Engineer: What surface does this minibinder cover on its target, an endonuclease domain-containing protein from Alphaproteobacteria?

Here is the target: MQDEPTKRARELRRDGSRAERICWELLRDRRMGGVKCRRQHAIGPYFADYASVSRKLVIEIDGDHHAFQVEADARRTAAMEREGWRVLRFWANHVVQNRDGVWAEIEQVISNPPHPTSPPRGRGA

And the 65-residue starting binder: QKNVPIEEAVDFLKMMLDEPLLKESAKRYIRYLISEYEKDPTPKIQKLIHEFATLAYRYGKKVFQ

Analyst: It covers a target loop from D64 to Q69, strand residues including D62 and R89 to W91, and a helical patch with N93, H94 and Q97, next to N98. All structures and outcomes here are model predictions, not experimental results. The binder's loop lies along the target's loop, its second helix crosses the strands and helical patch, and its third helix reaches from target Q97 to F68. Each mutant is compared with the template, the best design so far.

Engineer: What happens to binding when the binder carries Y32W?

Analyst: Binding probably improves, and this becomes the template. The tyrosine on helix 2 rests against target H94 and N98. Tryptophan keeps both, reaches Q97 and hydrogen-bonds to N98. A broader ring with its own donor seems to suit this polar patch.

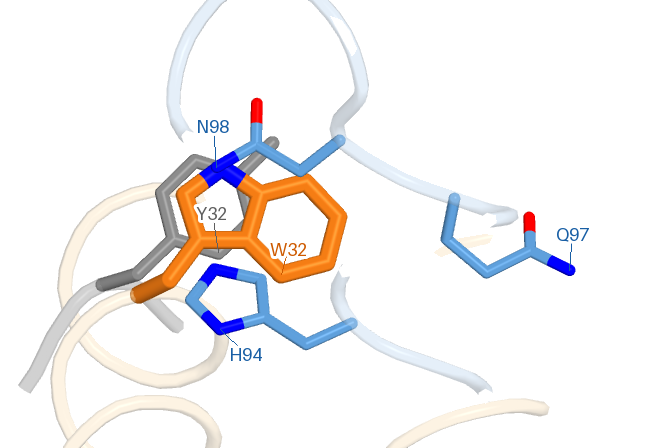
Y32W beside target H94, Q97 and N98, with the old side chain gray, the new one orange and target residues blue. The close-ups each come from a single predicted structure, whose polar contacts are dashed; the text follows the consensus of the predictions, so the two can differ.

Engineer: Is the K23Q/S25Y mutant predicted to bind more strongly?

Analyst: No, it is predicted to bind far more weakly. In the binder's loop, Q23 trades a salt bridge to target D73 for a hydrogen bond and loses the backbone pairing with A67. On helix 2, Y25 adds hydrogen bonds to target D73 and H66, but the binder shifts, and its M16, L22 and W32 all lose contacts. Neither replacement can be blamed alone.

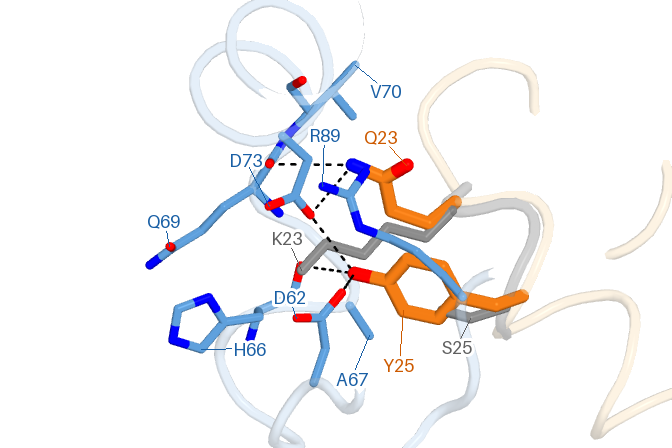
K23Q/S25Y with target D62, H66, A67 and D73.

Engineer: How would binding shift if the binder took on K23W?

Analyst: It would likely weaken. Tryptophan spreads over more of the target, including D62 and W91, but gives up lysine's salt bridge to D73 and backbone bond to A67. Extra surface apparently cannot repay those polar links.

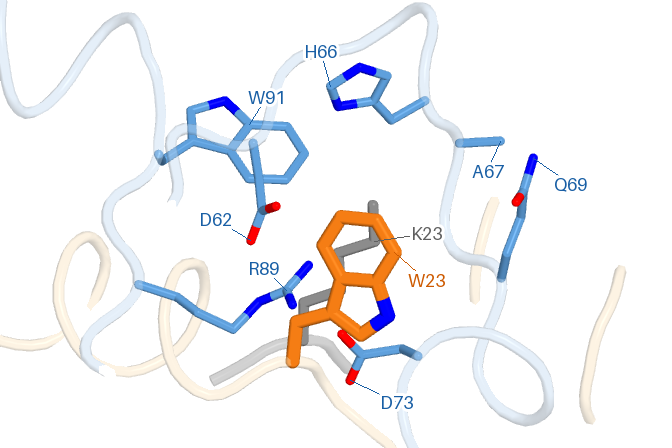
K23W with target D62, A67, D73 and W91.

Engineer: Should I expect A56V/G60A to boost binding?

Analyst: Yes, a boost is likely, and both join the template. These helix 3 positions initially only graze target F68. Now A60 sits against that ring, while V56 brushes target A67 and F68. A little more nonpolar bulk may improve the fit, and replacing glycine may steady the helix, but their contributions cannot be separated.

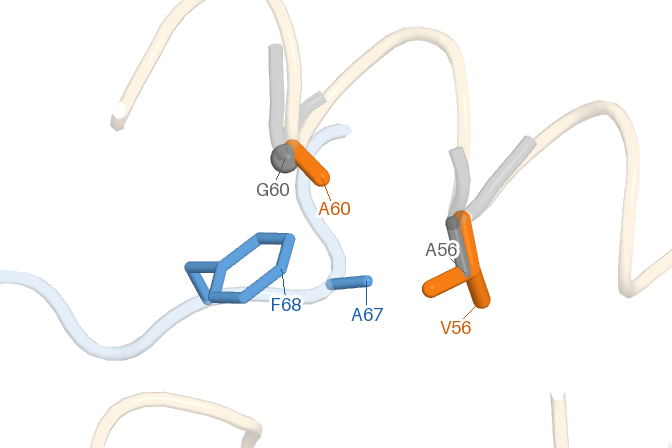
A56V/G60A beside target A67 and F68.

Engineer: Consider Y59Q. Does it raise, lower or preserve binding?

Analyst: It raises predicted binding and is carried forward. Tyrosine on helix 3 hydrogen-bonds to the backbone of target H65. Glutamine bonds to the backbones of both H65 and A67 while staying against H66 and F68. Its amide can donate and accept, which plausibly suits an exposed loop backbone. Binder K23 also gains a salt bridge to target D64.

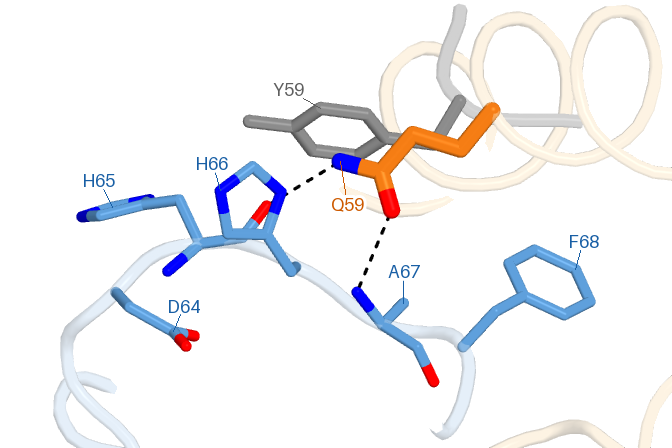
Y59Q along the target loop from D64 to F68.

Engineer: What happens to binding with S25N?

Analyst: It probably deteriorates. Serine hydrogen-bonds to target D62 and nestles against D62, R89, F90 and W91. Asparagine keeps the bond but loses the close fit against D62 and W91, which may explain the decline.

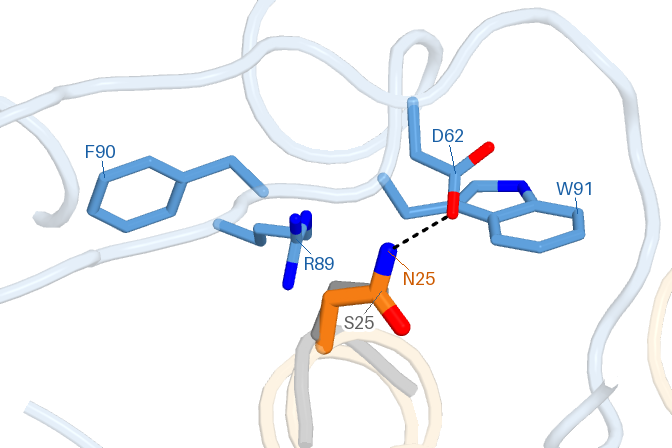
S25N with target D62, R89, F90 and W91.

Engineer: Is K23R/H50Y predicted to bind more strongly?

Analyst: No, it appears comparable, so the template stays. Arginine keeps lysine's backbone bonds and its bridge to target D64, and adds bridges to D62 and D73. It also approaches the positive target R89, which may cancel the gain. Position 50 on helix 3 makes no lasting target contact with either side chain.

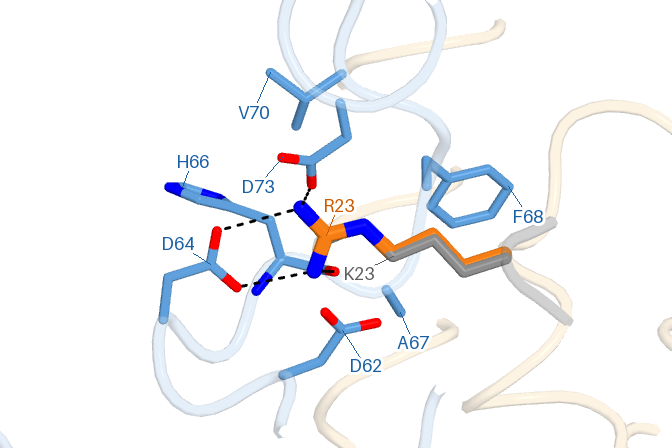
K23R with target D62, D64, H66 and D73.

Engineer: How would binding shift with K44H?

Analyst: It would probably not shift, and K44 stays. Both side chains hydrogen-bond from helix 3 to target Q97, so they seem to do the same job.

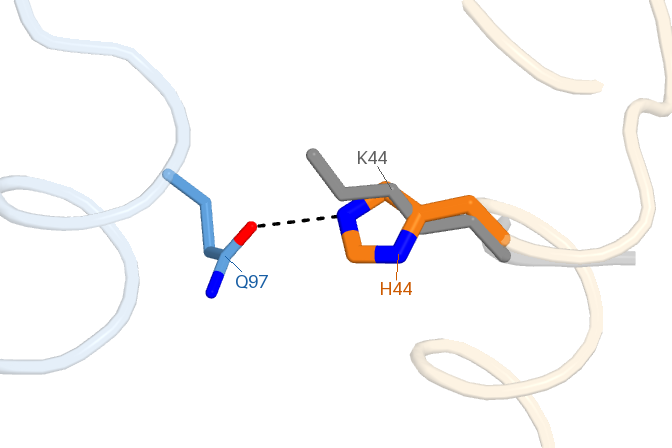
K44H beside target Q97.

Engineer: Should I expect A26W to boost binding?

Analyst: No, expect a large decline. Alanine on helix 2 only skims target A67 and W91. Tryptophan presses against both and D64, while binder V56 loses its contact with target F68. The big ring may wedge the surfaces apart.

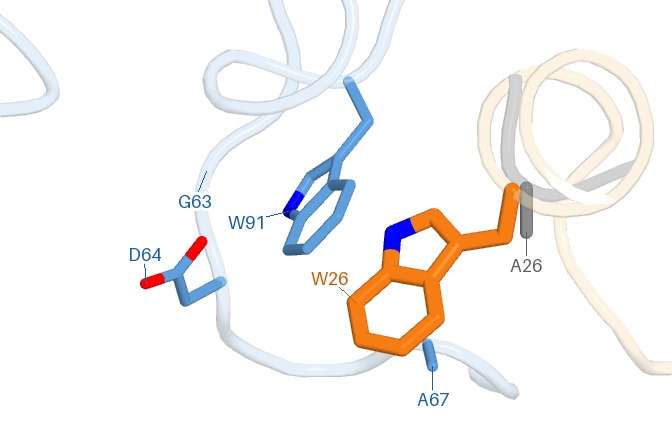
A26W with target G63, D64, A67 and W91.

Engineer: Consider Y29N. Does it raise, lower or preserve binding?

Analyst: It lowers predicted binding sharply. Tyrosine on helix 2 lies against target W91 and H94 and hydrogen-bonds to N93. Asparagine still touches both rings but loses that bond, presumably for lack of reach. The bridge from binder K23 to target D64 also disappears.

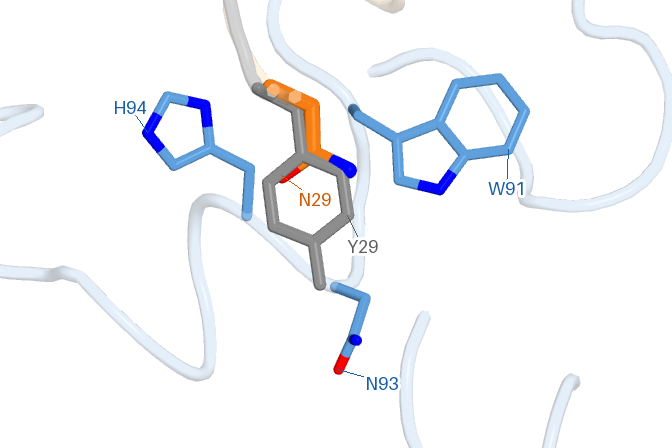
Y29N with target W91, N93 and H94.

Engineer: What happens when the binder carries S25Q?

Analyst: Binding probably stays level, and the template keeps serine. Glutamine reproduces the hydrogen bond to target D62 and the fit against D62, R89, F90 and W91. Size alone therefore cannot explain asparagine's decline; glutamine's flexibility may let it settle better.

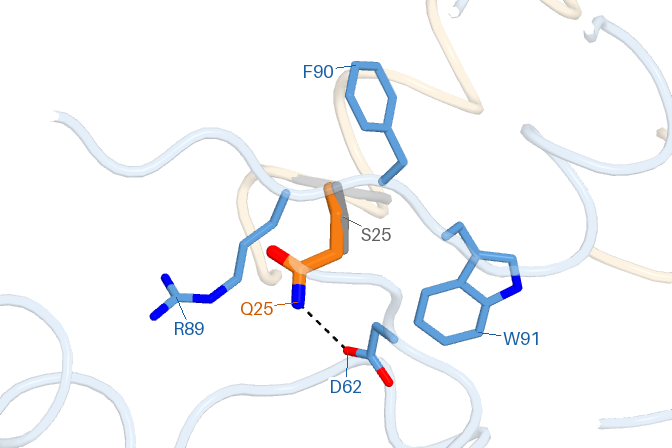
S25Q among target D62, R89, F90 and W91.

Engineer: Is the Q59R mutant predicted to bind more strongly?

Analyst: No, weaker binding is predicted. Arginine still touches target F68 but loses glutamine's bonds to the H65 and A67 backbones and its contact with H66. Binder K23 loses its bridge to target D64 too. Like the comparison with tyrosine, this suggests that the amide's geometry matters.

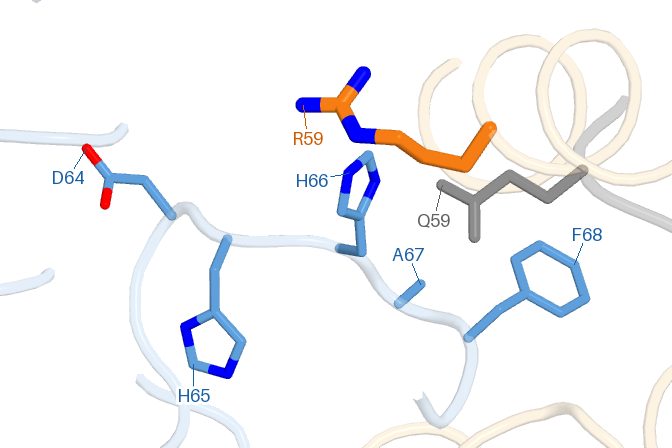
Q59R beside target H65, H66, A67 and F68.

Engineer: How would binding shift if the binder took on L22Y?

Analyst: It would likely weaken greatly. Either side chain in this loop position touches target A67 and F68, but the neighbours change. Binder M16 and V56 come off target F68 as binder L21 meets it, and binder K23 stops resting against target H66. The larger ring seems to disturb the surrounding fit.

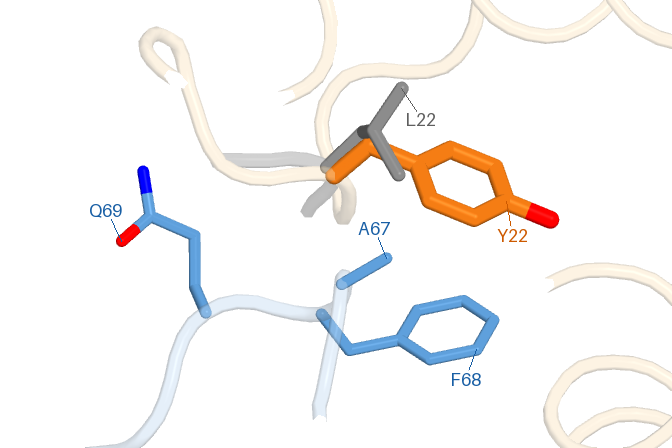
L22Y with target A67, F68 and Q69.

Engineer: Should I expect a boost from S25F?

Analyst: No, expect a steep decline. Phenylalanine touches the same target residues as serine but cannot hydrogen-bond to D62, and binder L55 loses contact with target W91. Covering a carboxylate without offering it a partner is probably costly, and crowding may add to that.

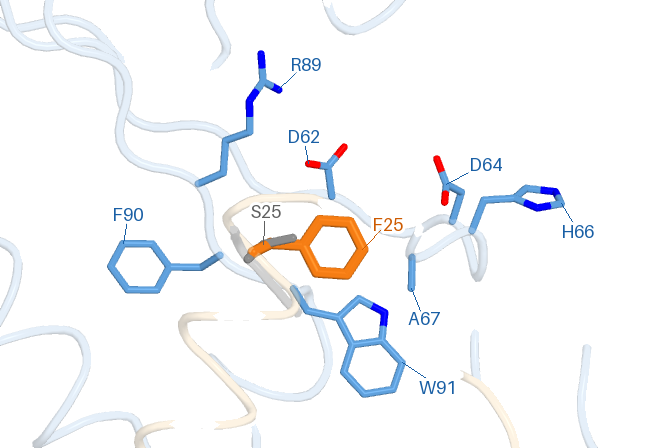
S25F with target D62, R89, F90 and W91.

Engineer: Consider K23R/W32F. Does it raise, lower or preserve binding?

Analyst: It is predicted to lower it. Binder R23 bridges to target D62 and D73 instead of D64, and sits near the like-charged R89. Binder F32 keeps tryptophan's contacts with target H94, Q97 and N98 but lacks the hydrogen bond to N98. Since K23R was tolerated alongside H50Y, W32F is the likelier cause, though it is not isolated.

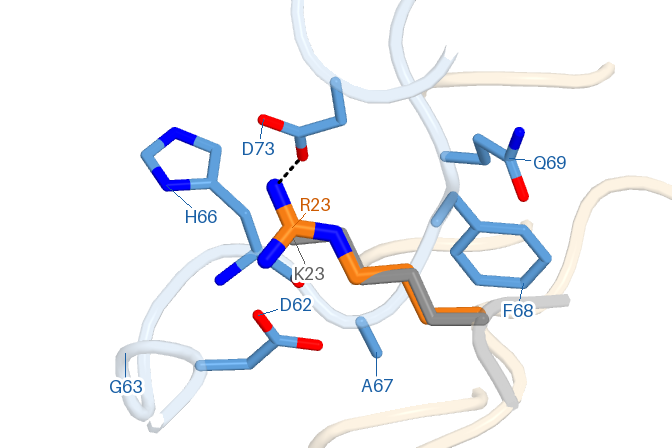
K23R with target D62, H66, A67 and D73.

Engineer: Is L21H/V56F predicted to bind more strongly?

Analyst: No, much weaker binding is predicted. Loop position 21 keeps its backbone bond to target Q69. On helix 3, F56 reaches target A67 as well as F68, but binder F64 comes off F68 and binder K23 loses its bridge to target D64. Overfilling the space around F68 is plausible, although the histidine may contribute.

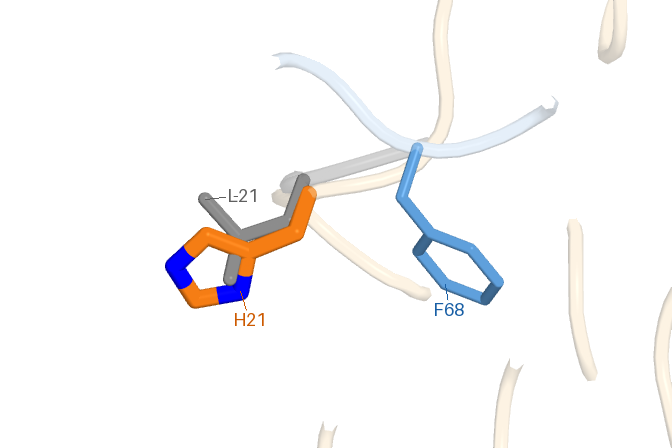
L21H near target F68.

Engineer: How would binding shift with E19Y/S25F?

Analyst: It would likely weaken severely. Loop position 19 only grazes target F68 either way. Binder F25 again forfeits the bond to target D62, and binder L55 leaves target W91, although binder A26 gains contact with target A67. S25F alone gives a large predicted decline, so it could account for this one, with no evident rescue from E19Y.

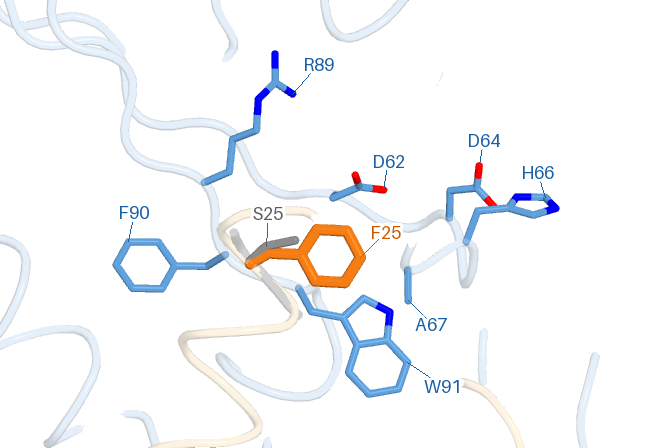
S25F amid target D62, A67, R89, F90 and W91.

Engineer: Which design comes out best overall?

Analyst: The template carrying Y32W/A56V/Y59Q/G60A. It is predicted to bind far better than the start, and its interface is modelled with confidence.

Its sequence is: QKNVPIEEAVDFLKMMLDEPLLKESAKRYIRWLISEYEKDPTPKIQKLIHEFATLVYRQAKKVFQ

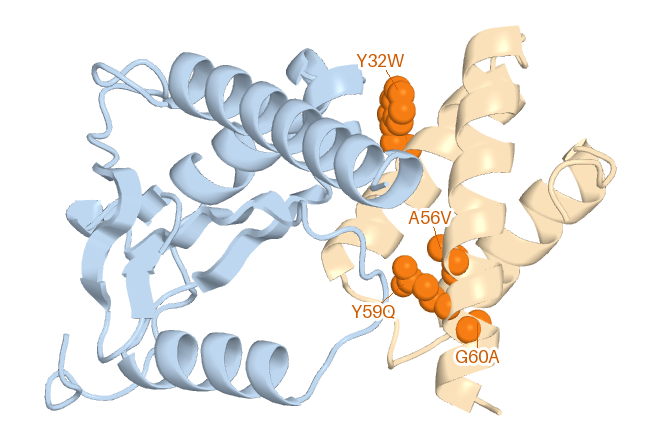
The whole final complex, with the target pale blue, the binder pale orange and the side chains of Y32W/A56V/Y59Q/G60A as orange spheres.

Engineer: So what does this target want from a binder?

Analyst: The predictions favor a snug nonpolar cradle for target F68, formed by binder M16, L22, V56, A60, V63 and F64. Around it, they favor hydrogen bonds to the target loop's backbone, from the binder's main chain at 21 and 23 and from glutamine at 59. Position 23 suits a long, positive side chain that can reach the nearby aspartates, with lysine and arginine apparently both acceptable.

Along helix 2, they favor serine or glutamine at 25, bonding to target D62 while fitting against W91. Positions 29 and 32 suit aromatics that also hydrogen-bond: tyrosine to target N93 and tryptophan to target N98. Binder R28 pairs with target E105, and binder F52 and L55 lie against target W91, though no mutant tests those positions.

The predictions disfavor large rings at binder 22, 23, 25 and 26, and possibly 56, along with asparagine at 25 or 29 and arginine at 59. Added bulk appears useful only where it leaves the hydrogen bonds and the cradle around target F68 intact.